The starting design is a 64-residue minibinder that rests against an RcnB family protein from Rhodobacterales, mainly through a loop leading into its first helix.

The target sequence, which may be one domain of the protein: MKFFLTALTALALSAGAAAAQERKIGSYTAMIGPQDLVNSSGKRLTSAGAILAQDRANYHRFGIRQQGDQGDPWFGARGQRAAIPSLVQMPDWAAKRIVTQGAFVFVTVYATPDGQMTRLHVQIPG

The starting binder sequence: QIDIDDAEEYYVGLPKQEVKELKKALKKRGIKRLTPEQFALLGRAFDEGISVEEAVDKFVKAIQ

In silico complex, binder last:
Amino acid sequence: MKFFLTALTALALSAGAAAAQERKIGSYTAMIGPQDLVNSSGKRLTSAGAILAQDRANYHRFGIRQQGDQGDPWFGARGQRAAIPSLVQMPDWAAKRIVTQGAFVFVTVYATPDGQMTRLHVQIPG
Amino acid sequence: QIDIDDAEEYYVGLPKQEVKELKKALKKRGIKRLTPEQFALLGRAFDEGISVEEAVDKFVKAIQ
Repeated sequence: MKFFLTALTALALSAGAAAAQERKIGSYTAMIGPQDLVNSSGKRLTSAGAILAQDRANYHRFGIRQQGDQGDPWFGARGQRAAIPSLVQMPDWAAKRIVTQGAFVFVTVYATPDGQMTRLHVQIPG
Repeated sequence: QIDIDDAEEYYVGLPKQEVKELKKALKKRGIKRLTPEQFALLGRAFDEGISVEEAVDKFVKAIQ
């Protein structure tokens, strides 16, 4: 599936290089605790992306915060938090740990130069 | 496509009453199932301080 030589030429002409050039724009830490494992209507969440979105809703909307939680400048609005599940990237073992028991996570945020967020890289330190 | 009544993973950060209002607004417009991509668009239609009805109207315009 690696046909990058041809695709890169086409991308350089049409993509606007800005859309192809994501950069790290910042990071935050979060303690994924019991209140992040259920949504705000009380249903158990079964994907790590949904849990990470719930963590930011708990932090920003509901003031539910734990030791190890940092704020962030990106997820104060509901629409921005709703994008989290489509943006997260992490290995399967990290996703499984987050879903089953929670974790302390380090989240790195990437965006294009025009400010369009492209992905959230999620790591469990240690 | 995912049934909106079985889509709890897509209603993150919404209290029970808001989920009920959202489902009702979607059903009023004949929407019973959405793809994951459409749920993402629906979520992005929410802004601070707008009603569920306004967000669903924005969403419907976005997928037409």

Binder Glu8 lies against target Asn39 and Lys43, while binder Glu9 hydrogen-bonds to target Thr46 and Ser47. Further along, binder Val12 sits on a target helix, and the backbone of binder Gly13 bonds to target Gln54 and Arg61. Binder Glu18 forms salt bridges with target Arg61 and Arg78, and binder Leu14 and Phe46 also lean on that Arg78.

All structures and all gains or losses in binding are computed, and none has been checked by experiment. Each trial mutates the best design so far, called the template.

## Trial 1: G43K + R44E

In the binder's second helix, Gly43 and Arg44 only graze the target around Gly79 and Ala82. What does G43K + R44E do to this edge of the interface?

Predicted binding is far weaker, and no reliable pose emerges. Lysine may be repelled by nearby target Arg78, though the charge reversal at position 44 could also be responsible.

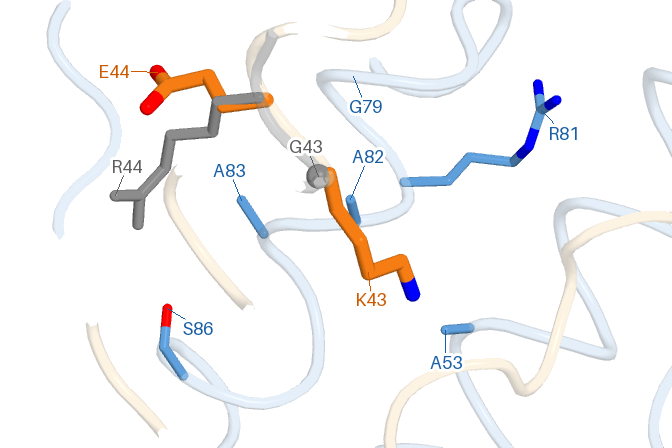
G43K + R44E overlaid on the template's pose near target Gly79, Arg81 and Ala82, with old side chains gray, new ones orange and target residues blue. Throughout, dashed lines are the polar contacts of just the one model drawn; the discussion ignores those that don't recur across predictions.

## Trial 2: G13S + R44Y

Binder Gly13 bonds through its backbone to target Gln54 and Arg61, while binder Arg44 skims the surface near target Ala82. How does G13S + R44Y fare?

It comes out far behind in the prediction, without a convincing placement. Glycine lets a backbone approach closely and bend in unusual ways, so even serine might disturb the loop. The tyrosine's share is unknown.

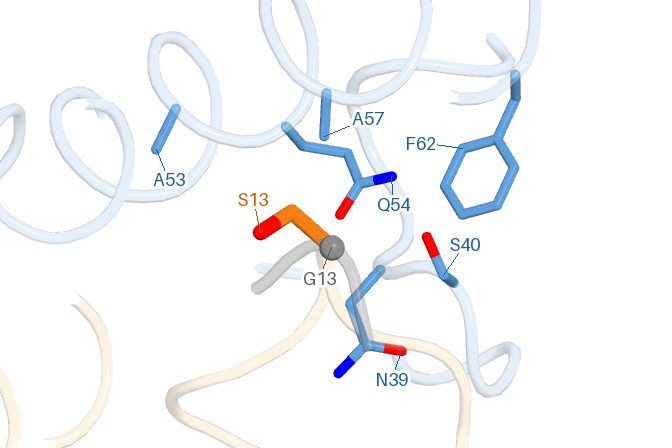
G13S overlaid on the template's pose near target Ser40, Gln54 and Ala57.

## Trial 3: G13S + L14M

G13S + L14M alters neighbors in the binder's loop: the glycine bonded to target Gln54 and Arg61, and the leucine resting on target Arg78. What follows?

This is a much poorer predicted binder, and its position on the target is uncertain. Methionine is a fairly mild substitute for leucine, so suspicion falls on the serine shared with trial 2, although neither trial isolates it.

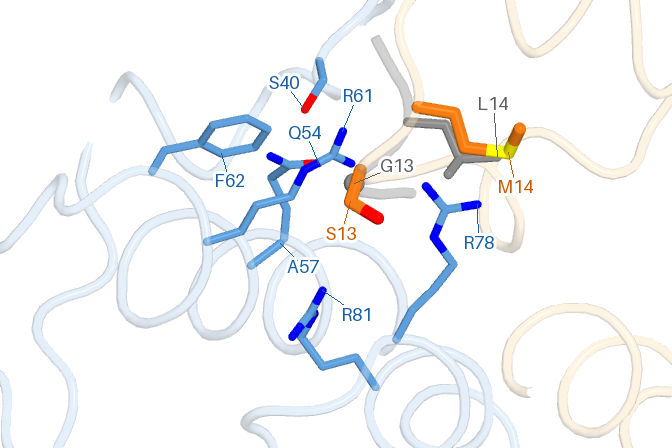
G13S + L14M with target Gln54, Arg61 and Arg78.

## Trial 4: L14A + P15A

Binder Leu14 lies against target Arg78, and binder Pro15 against target Arg61 and Phe62. What happens when L14A + P15A trims both?

The pair is predicted to be very damaging and yields no dependable pose. Alanines offer less nonpolar surface, and removing proline probably loosens the loop as well.

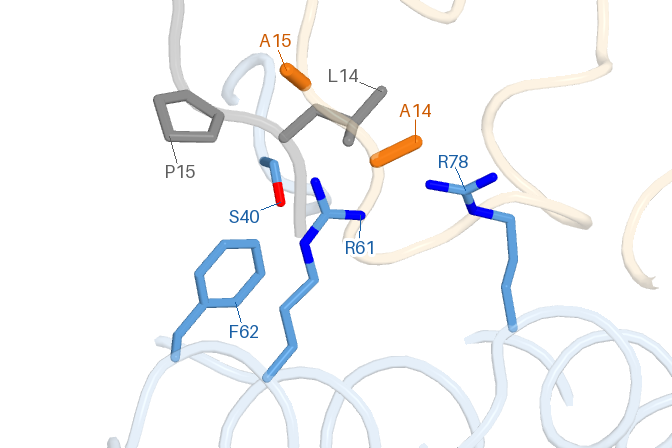
L14A + P15A with target Arg61, Phe62 and Arg78.

## Trial 5: E9D

Binder Glu9 touches target Leu45 and Thr46 and hydrogen-bonds to both the backbones and side chains of target Thr46 and Ser47. How does E9D, one carbon shorter, compare?

It comes out ahead in the prediction and becomes the template. Asp9 keeps those bonds and adds contact with target Ala50. The backbones of binder Leu14 and Lys16 now bond to target Ser41, though Lys16 stops packing against it. A shorter, less flexible carboxylate probably lets the loop settle more snugly.

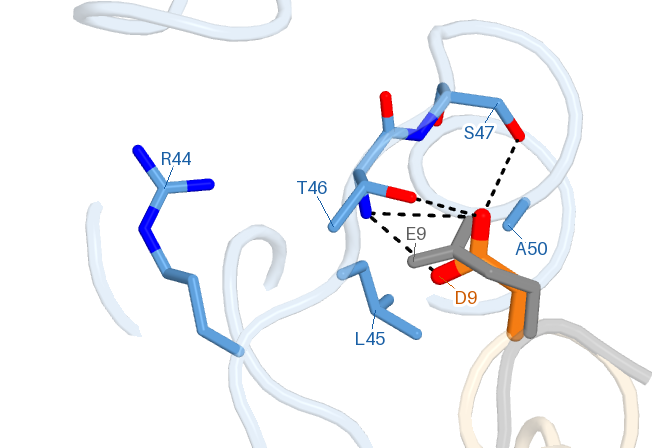
E9D with target Leu45, Thr46, Ser47 and Ala50.

## Trial 6: E8R + G43M

Binder Glu8 bonds to target Asn39 and rests on target Lys43, while binder Gly43 hardly reaches target Gly79 and Ala82. What is the effect of E8R + G43M?

Predicted binding is stronger, and both mutations join the template. Arg8 keeps the backbone bond to target Asn39 and the contact with Lys43, and trades the other bond to Asn39 for one to the backbone of target Arg44. Met43 lies against target Arg78 and Ala82, plausibly filling space that glycine left empty. Binder Arg44 also settles onto target Gly79. Either mutation could account for the gain.

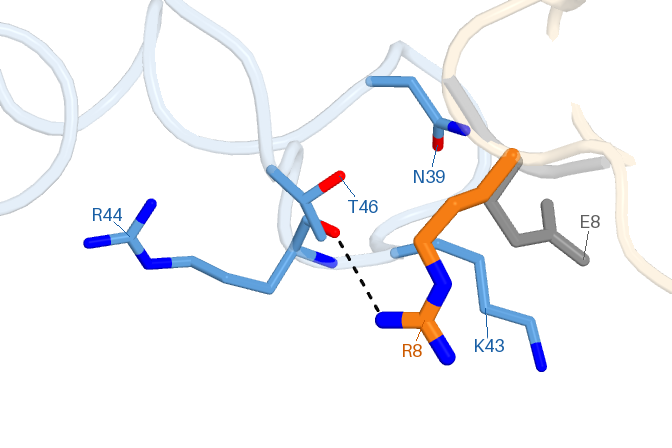
E8R with target Asn39, Lys43 and Arg44.

## Trial 7: G13I + F46Y

Binder Gly13 holds target Gln54 and Arg61 through its backbone, and the ring of binder Phe46 leans on target Arg78. Where does G13I + F46Y leave the design?

It falls far behind in the prediction, with no trustworthy pose. Tyrosine adds only a hydroxyl, so the likelier cause is branched isoleucine crowding the spot where the loop meets the target helix.

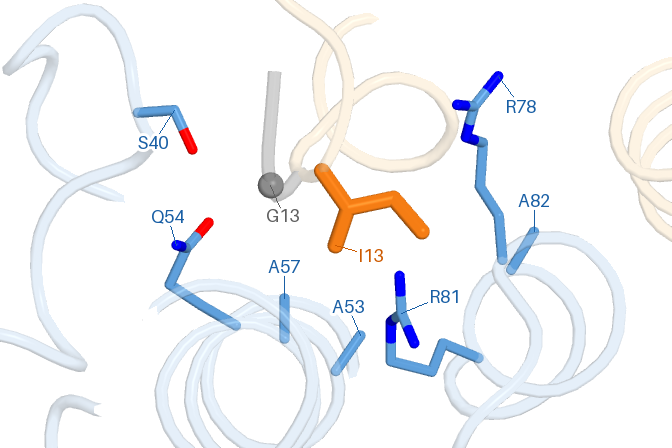
G13I with target Ser40, Ala53, Gln54 and Ala57.

## Trial 8: G13A + D47G

G13A + D47G adds a methyl to the binder glycine bonded to target Gln54 and Arg61, and strips binder Asp47, which just brushes target Arg78 and Gly79. What results?

Predicted binding is much weaker. Ala13 keeps the bond to target Arg61 but loses Gln54, and Gly47 makes no lasting contact. Binder Asp9 also lets go of target Ser47, and binder Leu14 of target Arg78. This suggests that even a methyl displaces the loop, although the new glycine may contribute.

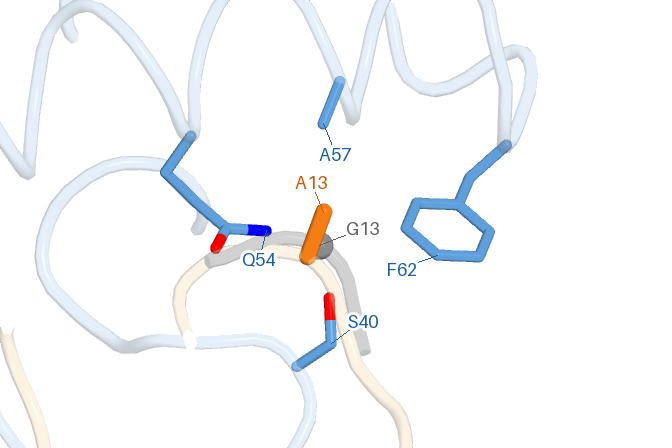
G13A with target Ser40, Gln54, Ala57 and Phe62.

## Trial 9: R8F + D9G

Binder Arg8 contacts target Asn39, Lys43 and Arg44, and binder Asp9 bonds to target Thr46 and Ser47. How does the interface respond to R8F + D9G?

The variant is a far poorer predicted binder and cannot be placed with confidence. Neither new residue has a side chain that can hydrogen-bond, which probably frees this end of the loop.

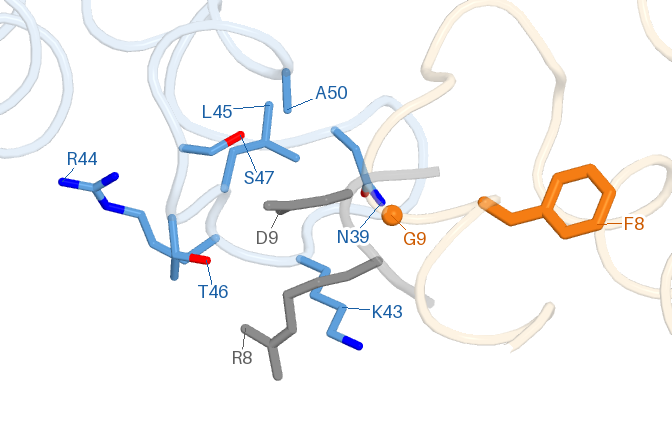
R8F + D9G with target Asn39, Lys43, Arg44, Thr46 and Ser47.

## Trial 10: D9Y + K16E

Binder Asp9 bonds to target Thr46 and Ser47, while binder Lys16, in the first helix, touches and bonds to target Ser41. What does D9Y + K16E bring?

The prediction puts it far behind. Tyr9 lies on target Leu45, Thr46 and Ala50 and bonds to Thr46, but loses Ser47 and the bonds to the target's backbone. Binder Arg8 loses its hydrogen bonds too. Since Glu16 retains the Ser41 contacts, the likelier explanation is that a ring cannot replace the carboxylate.

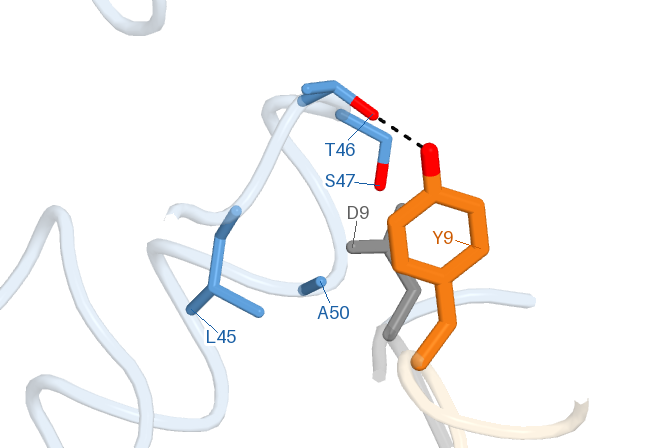
D9Y with target Leu45, Thr46, Ser47 and Ala50.

## Trial 11: R8K + D9R

Binder Arg8 reaches the backbone of target Arg44, and binder Asp9 those of target Thr46 and Ser47. What comes of R8K + D9R?

It is predicted to be highly damaging, leaving the pose unresolved. The target's backbone NH groups near position 9 presumably need a hydrogen-bond acceptor, whereas arginine is a donor. The lysine may add to the loss.

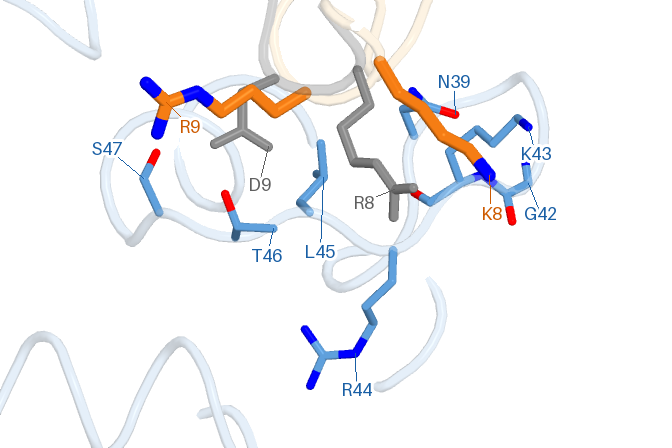
R8K + D9R overlaid on the template's pose near target Lys43, Arg44, Thr46 and Ser47.

## Trial 12: L14F + E18D

Binder Leu14 bonds to target Ser41 and rests on target Arg78, while binder Glu18 pairs with target Arg61 and Arg78. Each keeps its chemical class in L14F + E18D, so how does it compare?

Predicted binding is far weaker. Those contacts survive, and Phe14 even gains a bond to the backbone of target Ser41. However, binder Gly13 loses target Arg61, and binder Met43 loses target Arg78. A bulkier ring or a shorter acid may pull the arginines away from their other partners.

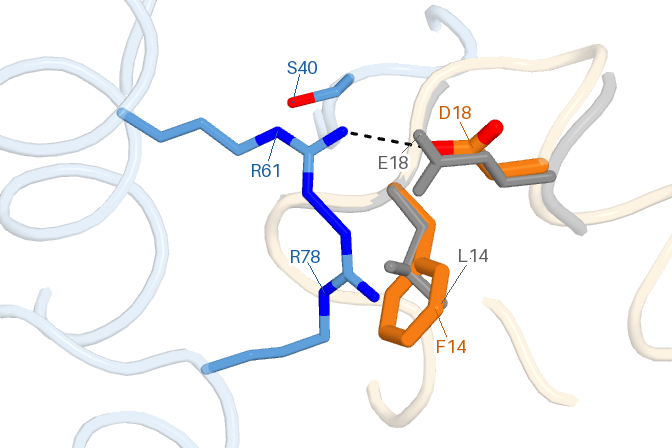
L14F + E18D with target Ser40, Arg61 and Arg78.

## Trial 13: V12I + D47T

Binder Val12 sits on target Ala50, Ala53 and Gln54, and binder Asp47 has only glancing contact with target Arg78 and Gly79. What does V12I + D47T change?

It is a better predicted binder, and both mutations are carried forward. Ile12 keeps valine's contacts and also reaches target Leu45, while Thr47 merely skims target Arg78. Fuller coverage of the nonpolar patch is a plausible reason, though isoleucine is not tested alone.

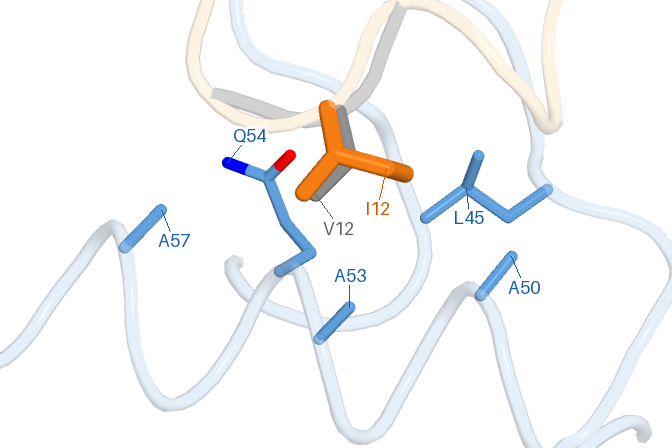
V12I with target Leu45, Ala50, Ala53 and Gln54.

## Trial 14: D9N + R44Q

Binder Asp9 bonds to target Thr46 and Ser47, and binder Arg44 lies on target Gly79. What happens when D9N + R44Q replaces both charges with amides?

The design comes out far behind in the prediction and finds no reliable pose. Asparagine has nearly the shape of aspartate, which hints that the negative charge matters, but losing the arginine could also be costly.

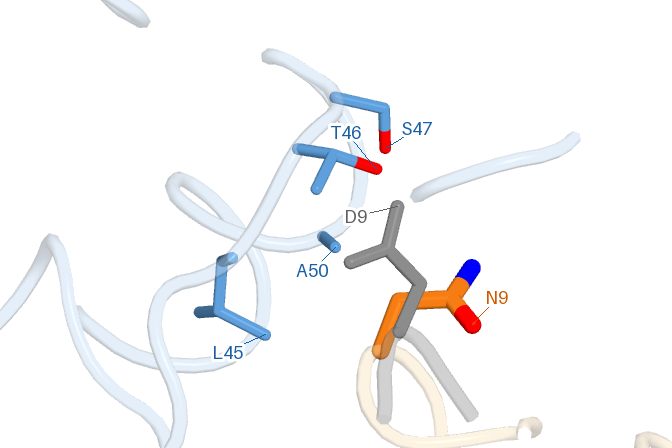
D9N overlaid on the template's pose near target Thr46, Ser47 and Ala50.

## Trial 15: R8Q

Binder Arg8 bonds through its backbone to target Asn39, rests on target Lys43 and reaches the backbone of target Arg44. How does R8Q fare by itself?

Predicted binding is weaker. Gln8 keeps target Asn39 and Lys43 but loses Arg44. Elsewhere, binder Asp9 picks up target Leu45, and binder Phe46 loses a backbone bond to target Arg78. With no other mutation involved, arginine is favored over glutamine here, probably for its longer reach.

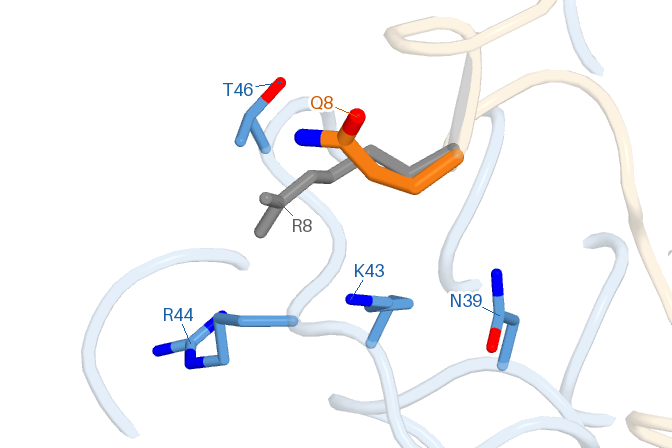
R8Q with target Asn39, Lys43 and Arg44.

## Trial 16: R8K + E18Y

Binder Arg8 bonds to the backbone of target Arg44, and binder Glu18 bridges target Arg61 and Arg78. What is the outcome of R8K + E18Y?

This is a much poorer predicted binder, with no credible placement. Tyrosine cannot form the salt bridges, and lysine may not reproduce arginine's hydrogen bonding, so both could contribute.

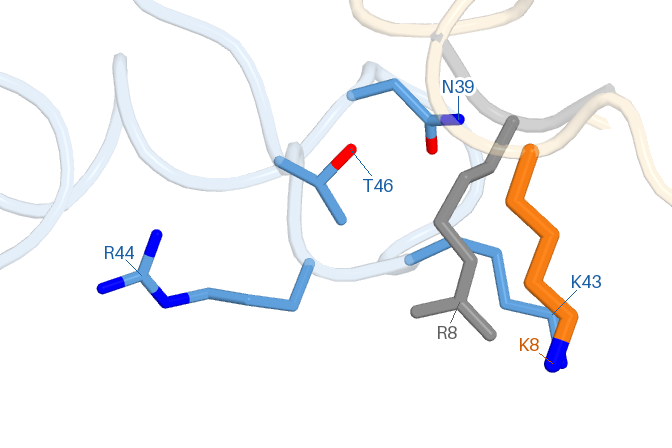
R8K overlaid on the template's pose near target Asn39, Lys43 and Arg44.

## Trial 17: Y11F + E18R

Binder Tyr11 scarcely meets target Asn39, whereas binder Glu18 pairs with target Arg61 and Arg78. How does Y11F + E18R play out?

It is predicted to be severely damaging, and the pose becomes uncertain. Placing a positive charge beside those arginines probably costs more than removing a peripheral hydroxyl.

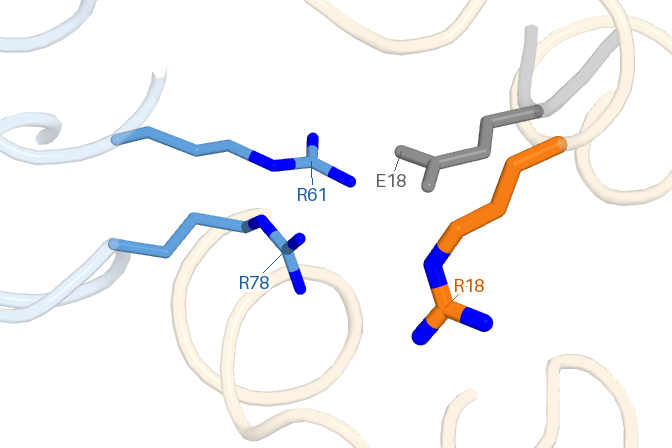
E18R overlaid on the template's pose near target Arg61 and Arg78.

## Trial 18: D9S + G13Y

Binder Asp9 holds target Thr46 and Ser47, and binder Gly13 holds target Gln54 and Arg61. What follows from D9S + G13Y?

Predicted binding is far weaker, with no settled pose. Serine lacks the carboxylate and tyrosine probably collides with the target helix, so either might be enough.

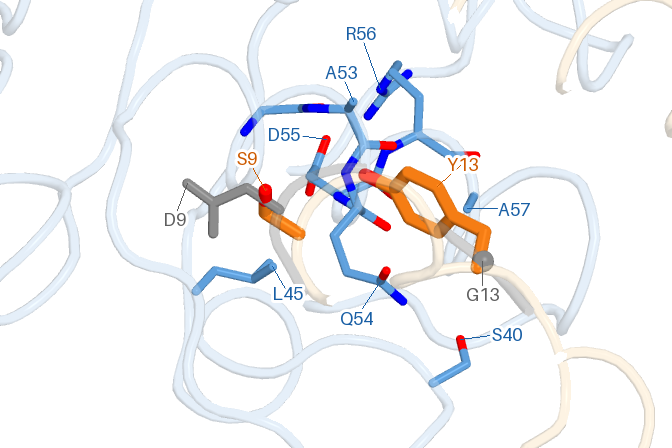
D9S + G13Y overlaid on the template's pose near target Leu45, Ala53, Gln54 and Ala57.

## Trial 19: E18M + E48D

Binder Glu18 forms salt bridges with target Arg61 and Arg78, while binder Glu48 lightly brushes target Gly76, Ala77 and Arg78. Where does E18M + E48D stand?

It lands far behind in the prediction and lacks a dependable pose. Methionine offers length without charge, so lost salt bridges seem a likelier cause than the shortened acid at the rim.

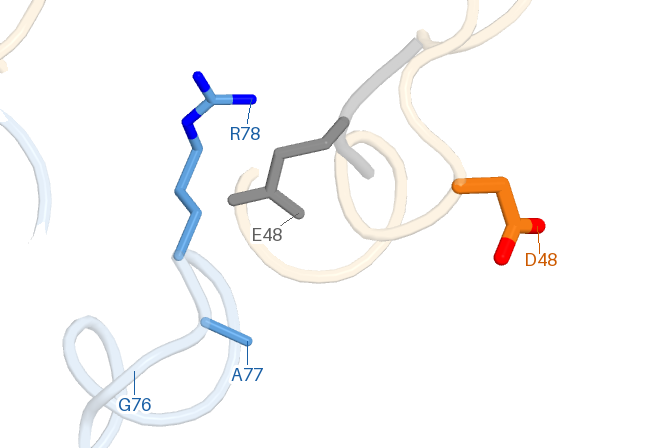
E48D overlaid on the template's pose near target Gly76, Ala77 and Arg78.

## The resulting design

The best design is the template from trial 13, carrying E8R + E9D + V12I + G43M + D47T. It is a far better predicted binder than the start, and its interface is modelled with confidence.

Its sequence: QIDIDDARDYYIGLPKQEVKELKKALKKRGIKRLTPEQFALLMRAFTEGISVEEAVDKFVKAIQ

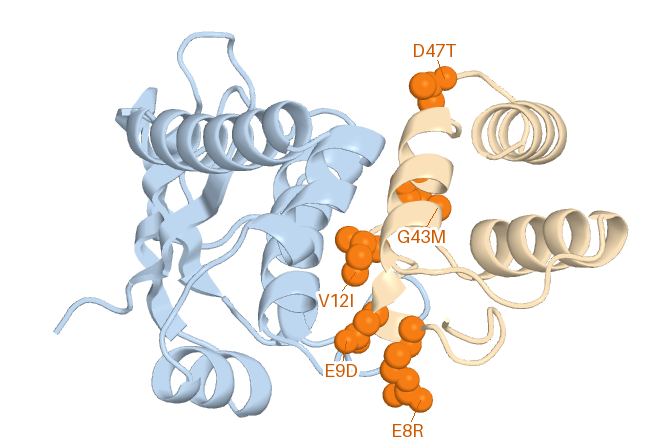
The whole final complex, with the target pale blue, the binder pale orange and side chains that differ from the start as orange spheres.

## What this target wants

The predictions favor a closely fitted binder loop with an acid at either end. Aspartate at position 9 suits target Thr46 and Ser47, and glutamate at position 18, just inside the first helix, suits target Arg61 and Arg78. Between them, the favored residues are isoleucine at 12 for the patch around target Leu45, Ala50 and Ala53, glycine at 13 for close backbone bonding, and leucine and proline at 14 and 15 against target Arg78 and Phe62.

Arginine at binder position 8 adds a bond to the target's backbone, while binder Met43, Arg44 and Phe46 cover the surface around target Arg78, Gly79 and Ala82.

The predictions argue against any side chain at position 13, losing the negative charge at 9 or 18, and resizing the residues at 14 and 18 that flank target Arg78. These warnings rest on paired mutations, so they are firmest where the pattern recurs, at positions 9, 13 and 18.